Scientist: The target is an acetyltransferase from the Terrabacteria group: MLYLKELNIEDSLKEYEFLTTIKTENGFYNAYESINYNHFIHTVIPERMDASKGIVKESTHVPDTYFFLWKDETIIGLFKVRHHLNDILRIGAGHIGYAILKTHRSKGYAKEGLRLAIEKLKNIPSFEGDEIYLSCLKSNIPSFKTMLANGGYIHHEDTETYYVRIPVKK

The starting minibinder is: MELDVRVLRLARVIRVPPDDDDDEELYIYEVEVNGRRYFLFVVYRGDEIIEAELGLDENDGNDVDIDNVDEVAAVVQ

The predicted pose of the binder on its target:
Amino acid sequence: MLYLKELNIEDSLKEYEFLTTIKTENGFYNAYESINYNHFIHTVIPERMDASKGIVKESTHVPDTYFFLWKDETIIGLFKVRHHLNDILRIGAGHIGYAILKTHRSKGYAKEGLRLAIEKLKNIPSFEGDEIYLSCLKSNIPSFKTMLANGGYIHHEDTETYYVRIPVKK
Amino acid sequence: MELDVRVLRLARVIRVPPDDDDDEELYIYEVEVNGRRYFLFVVYRGDEIIEAELGLDENDGNDVDIDNVDEVAAVVQ
Repeated sequence: MLYLKELNIEDSLKEYEFLTTIKTENGFYNAYESINYNHFIHTVIPERMDASKGIVKESTHVPDTYFFLWKDETIIGLFKVRHHLNDILRIGAGHIGYAILKTHRSKGYAKEGLRLAIEKLKNIPSFEGDEIYLSCLKSNIPSFKTMLANGGYIHHEDTETYYVRIPVKK
Repeated sequence: MELDVRVLRLARVIRVPPDDDDDEELYIYEVEVNGRRYFLFVVYRGDEIIEAELGLDENDGNDVDIDNVDEVAAVVQ
């Protein structure tokens, strides 16, 4: 059974193990890949919970929520969901960034995970507009296919990147 | 200590197609701030900076919390 669960203190050991396993790669940045556990539970989790409630340190940062993708009792992925866009995100990275554990890729989990993340974002009150903005490296074929399978289209591209939009209906 | 900022290169420019009103472009510079490397994300409207952030990866600017981003961005104004 696949489901999304917001980062929380009760699952901190599994969340920590996932975050210290996943690498920054393929257009996904992992800010926590070298974190120690005490810092995670005493600083990062409170900061992430604040960010999910709209309490952010910088006026240029947007509220965002970390949703872990669970398969049964195991965390297999992470979806970073920005509640709305600033101009940098609108032109660049967009609403949702995600990564799936290497051992669980190519099994349709990213497609279902992205579908679930889109539903989460649609229900966030500060989310505006009728499209979800995404981007992916052209070389990241699995990510591109996942976005297309969720109804995405190429809005524009540069040399290295597709800028994808997914129409949504409230 | 004083803030020491060097622009190392312009890594990327992202332009949205002109069917909309406009003129916003995202420039991504690789910079060095006090000996550490960052990517500086700057949105220009014409010659005016309207938004700036620092990041550790050229694909995502929302992950670095540095209090003096505006001072860093001033070097490319």

Colleague: All the structures and binding effects here, however plausible, are computed rather than measured.

Scientist: What does R12K do? The binder's R12 only grazes target D158, T161 and Y163.

Colleague: It is computed to be favorable and becomes the incumbent. K12 forms a salt bridge with target D158 and hydrogen bonds to T161 and Y163. Lysine's compact charged tip probably fits this polar patch better than arginine's broad one.

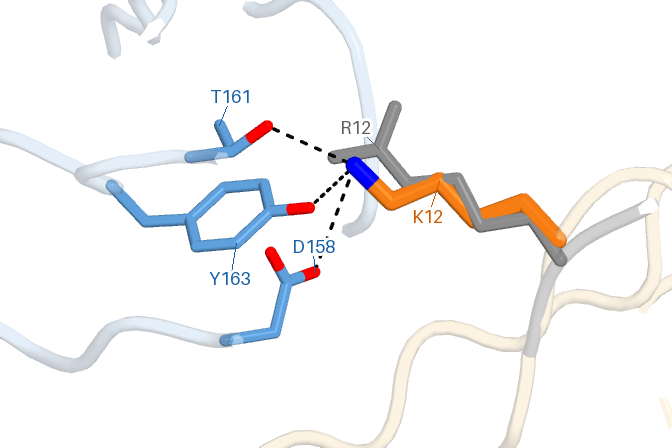
R12K beside target D158, T161 and Y163, with the old side chain gray, the new one orange and the target's residues blue. Throughout, dashed lines are the polar contacts of just the one model drawn; the description keeps to bonds found in a majority of the models.

Scientist: And E53D+D57H+D63E? Binder E53 hydrogen-bonds to target N86 and lies against I88, while binder D57 and D63 touch target Y29 and H61, respectively.

Colleague: That variant is computed to be strongly unfavorable. No reliable binding arrangement emerges, and the three mutations' effects can't be separated.

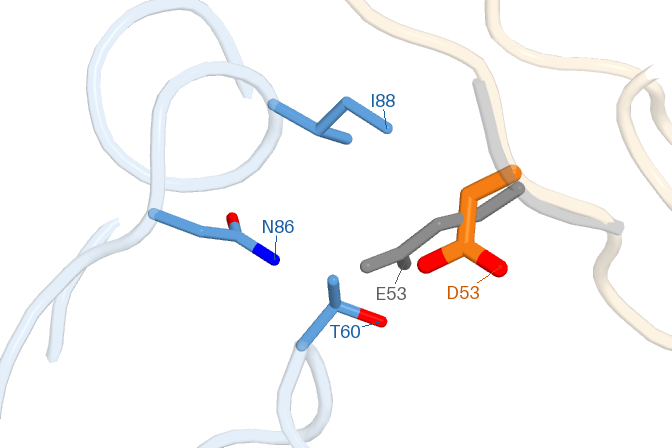
E53D overlaid on the earlier design's pose, near target T60, N86 and I88.

Scientist: What about E53D+L56D? Binder L56 rests on target Y29.

Colleague: This pair is also computed to be very unfavorable, with no dependable placement on the target. Either shortening E53 or putting a charge in place of leucine could be responsible.

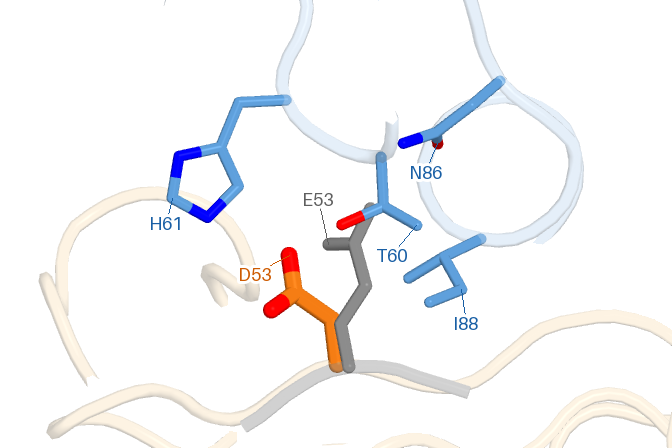
E53D with target T60, H61, N86 and I88.

Scientist: And E53D alone, at that contact with target N86 and I88?

Colleague: By itself it is computed to be strongly unfavorable, and the binding mode is uncertain. Aspartate is one carbon shorter, so in this incumbent it may fall short of N86. That could account for both preceding results.

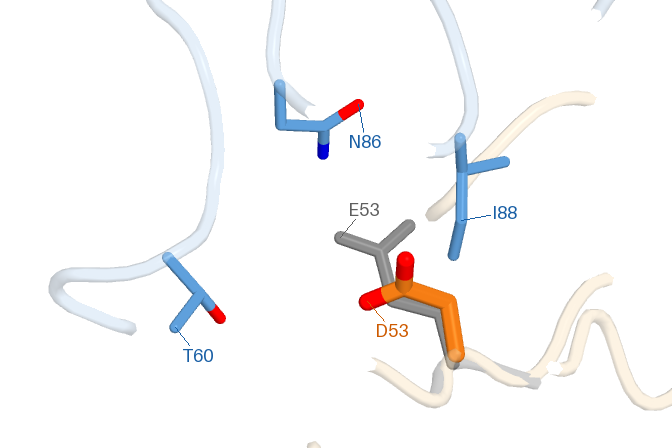
E53D superimposed on the earlier design's pose, beside target T60, N86 and I88.

Scientist: How does K12R+I14Q fare? Binder K12 holds the polar patch around target D158, and binder I14 sits against target I91 and Y163.

Colleague: It is computed to be unfavorable by a wide margin, with no trustworthy complex. It gives up the helpful lysine and puts a polar amide against a hydrophobic surface, and both probably cost something.

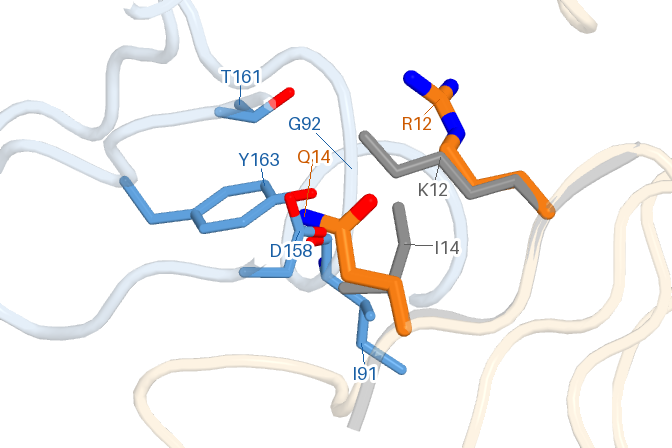
K12R+I14Q overlaid on the earlier design's pose, with target I91, D158, T161 and Y163.

Scientist: Take D60E+E71Q. Binder D60 touches target Y29 and forms salt bridges with K80 and R82. Binder E71, in the helix, has no lasting target contact.

Colleague: Together they are computed to be very unfavorable, leaving the binder's position unresolved. Glutamate keeps the charge at position 60, so the contacts offer no clear explanation.

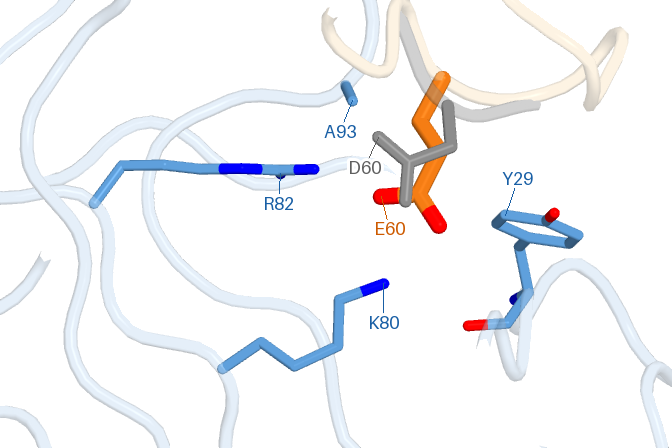
D60E placed on the earlier design's pose, near target Y29, K80 and R82.

Scientist: What about L56D+G61P? Both are in a binder loop, where L56 leans on target Y29 and G61 makes no consistent contact.

Colleague: The pair is computed to be favorable, so the incumbent now carries both along with R12K. D56 stays against target Y29 and adds a hydrogen bond to it, while P61 meets target I88 and L89. Proline may also stiffen the loop, though neither mutation can take the credit alone.

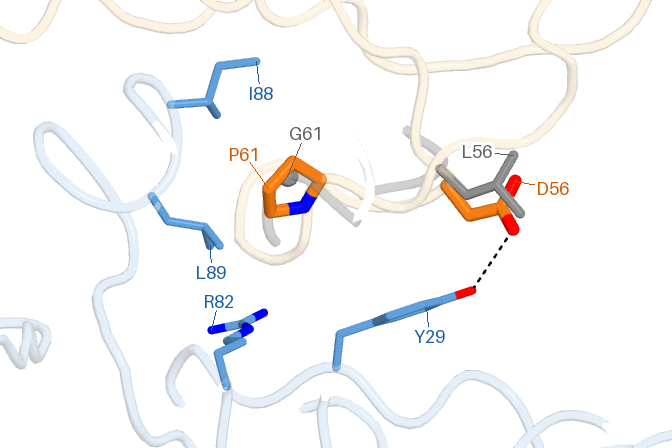
G61P+L56D with target Y29, R82, I88 and L89.

Scientist: And A52L+E53D+N59A? Binder A52 brushes target I88, E53 still holds N86 and I88, and binder N59 touches target G27.

Colleague: This one is computed to be strongly unfavorable, and no convincing complex forms. E53D is a suspect given its earlier result, but the bulkier leucine or the trimmed asparagine could contribute.

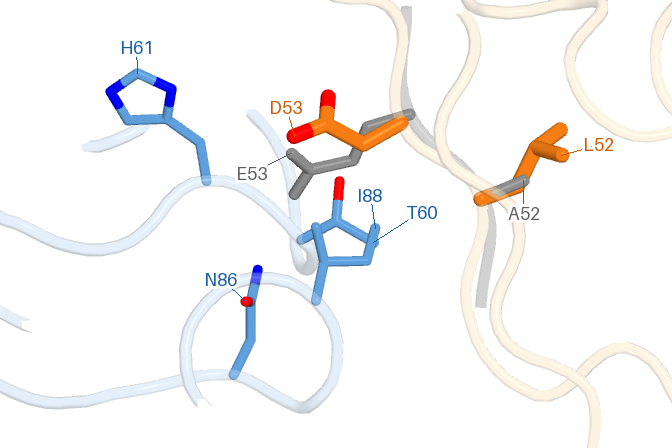
E53D+A52L overlaid on the earlier design's pose, beside target T60, H61, N86 and I88.

Scientist: What happens with I14R+V16A+V43I? On the binder's strands, I14 touches target I91 and Y163, V16 touches H156, and V43 touches D87, I88 and I91.

Colleague: The combination is computed to be very unfavorable. R14 forms a salt bridge with target D158 and a hydrogen bond to Y163, while binder K12 loses its three partners and turns to target E160. R14 and I43 both lack contact with target I91, and A16 hardly reaches it. The new polar contacts apparently can't repay the lost hydrophobic cover and the displaced lysine.

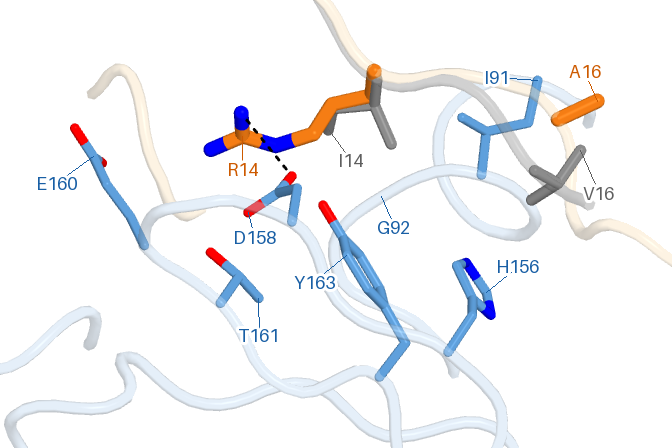
I14R+V16A with target I91, H156, D158, E160 and Y163.

Scientist: How about P17Q+D57H+D63E? Binder P17 lies against target H155 and H156, D57 against Y29, and D63 against H61.

Colleague: It is computed to be strongly unfavorable, with no credible bound arrangement. Losing proline might loosen its loop, but nothing isolates that effect.

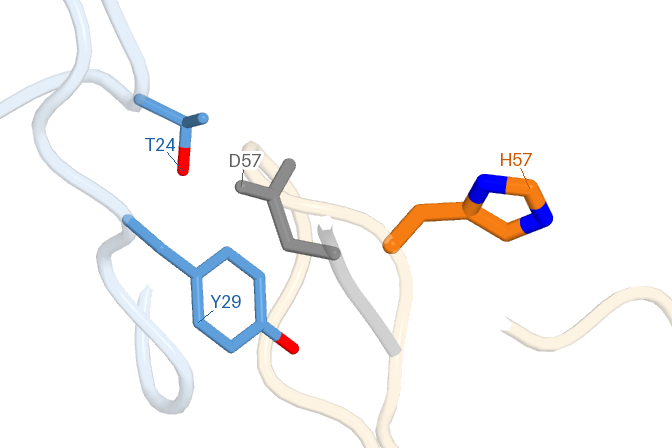
D57H superimposed on the earlier design's pose, near target T24 and Y29.

Scientist: And P61V, where the binder's proline meets target I88 and L89?

Colleague: That mutation is computed to be unfavorable. Valine touches the same two residues, but binder N59 loses target G27. This suggests that proline helps shape the loop as well as supplying a nonpolar surface.

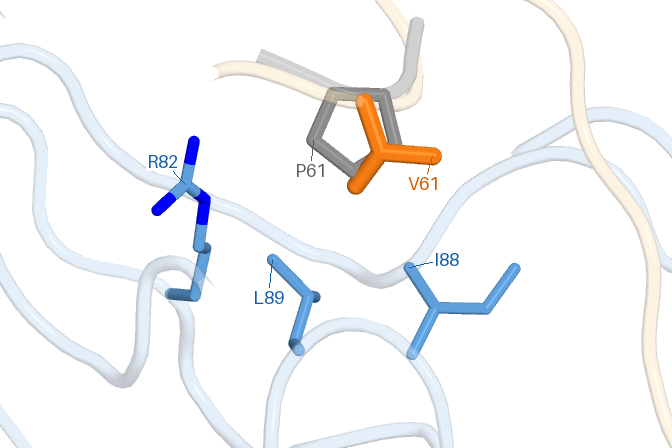
P61V beside target R82, I88 and L89.

Scientist: What of E53D+D57H+D60E? Binder E53 contacts target N86 and I88, D57 contacts Y29, and D60 contacts Y29, K80 and R82.

Colleague: Although each has appeared in a losing variant, together they are computed to be favorable, and all three join the incumbent. D53 switches partners, hydrogen-bonding to target T60 and H61. H57 touches target T24 as well as Y29, and E60 keeps the Y29 contact and both salt bridges. Binder N59 gains a hydrogen bond to target G27's backbone and a contact with Y29, while binder D56 no longer presses against that ring. The loop seems to settle differently, which may let the shorter aspartate work at position 53.

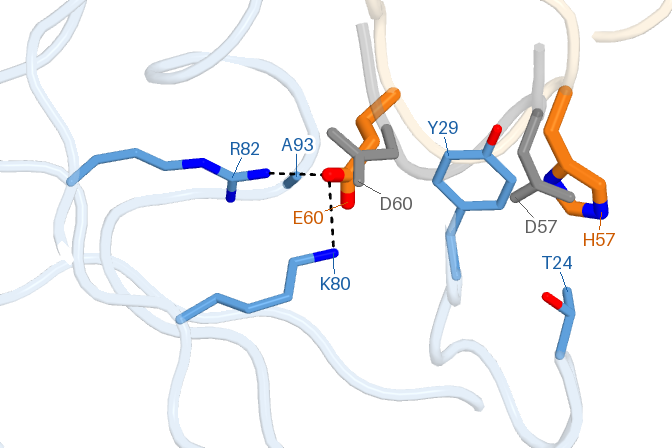
D60E+D57H with target T24, Y29, K80 and R82.

Scientist: What does L26A do? Binder L26 nestles against target I88 and I91.

Colleague: It is computed to be very unfavorable. Alanine keeps target I91 but loses I88, probably leaving a gap in the hydrophobic interface. In the binder's loop, D56 regains its packing against target Y29 as N59 loses its own.

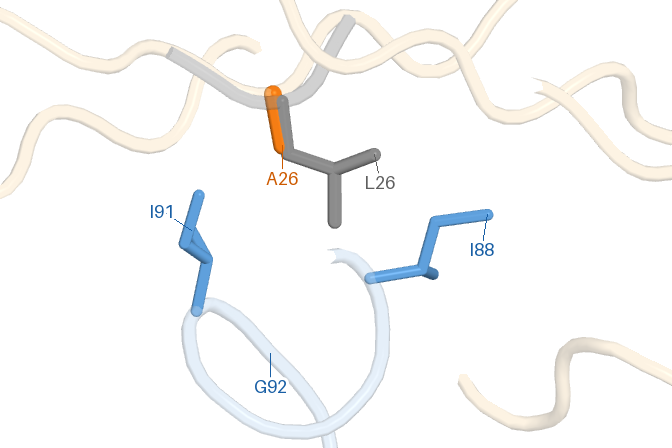
L26A beside target I88, I91 and G92.

Scientist: And H57L, where the binder's histidine touches target T24 and Y29?

Colleague: The swap is computed to be strongly unfavorable, with no reliable placement. Both aspartate and histidine have been accommodated here, so the site may prefer a polar side chain to a purely greasy one.

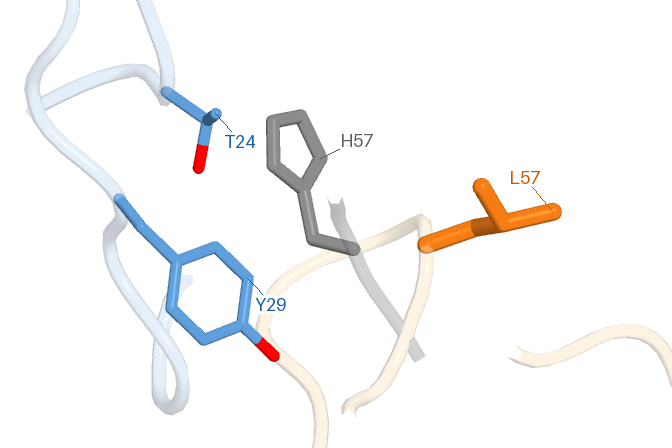
H57L overlaid on the earlier design's pose, near target T24 and Y29.

Scientist: What about E51D? Binder E51 lies along target N86, D87 and I88, hydrogen-bonding to N86 and the backbone of D87 despite D87's like charge.

Colleague: This too is computed to be very unfavorable, and the binding mode becomes uncertain. Aspartate probably can't reach those hydrogen bonds, yet it keeps the negative charge near D87.

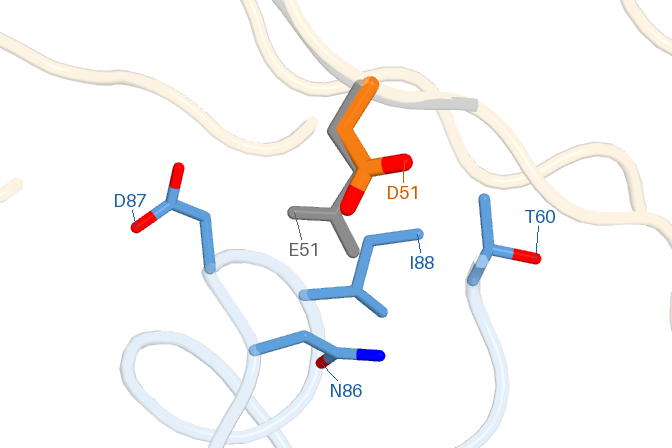
E51D placed on the earlier design's pose, with target N86, D87 and I88.

Scientist: Which design comes out best overall?

Colleague: The one carrying R12K+E53D+L56D+D57H+D60E+G61P, which is predicted to bind far better than the start, with a confidently modelled interface: MELDVRVLRLAKVIRVPPDDDDDEELYIYEVEVNGRRYFLFVVYRGDEIIEADLGDHENEPNDVDIDNVDEVAAVVQ

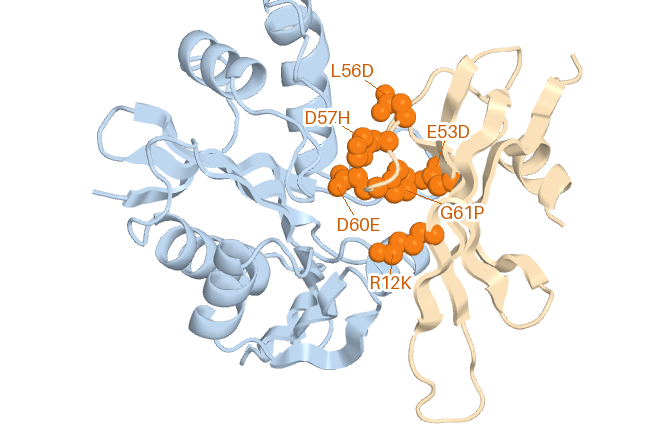
The whole final complex, with the target pale blue, the binder pale orange and side chains that differ from the start shown as orange spheres.

Scientist: So what does this target want from a binder?

Colleague: The predictions favor hydrophobic cover for target I88 and I91, supplied by binder I14, V16, L26, F41 and V43. Around that, they favor lysine at binder position 12 for target D158 and T161, and a full-length glutamate at 51 for target N86 and D87's backbone. In the binder's loop, they favor polar residues around target Y29, including D56 and H57, an acid at 60 for target K80 and R82, and proline at 61.

They argue against shrinking L26 or E51, putting leucine at 57 and, less certainly, making position 14 polar. Aspartate at 53 is favored only alongside H57 and E60 in the proline-bearing loop, so those positions are best judged together.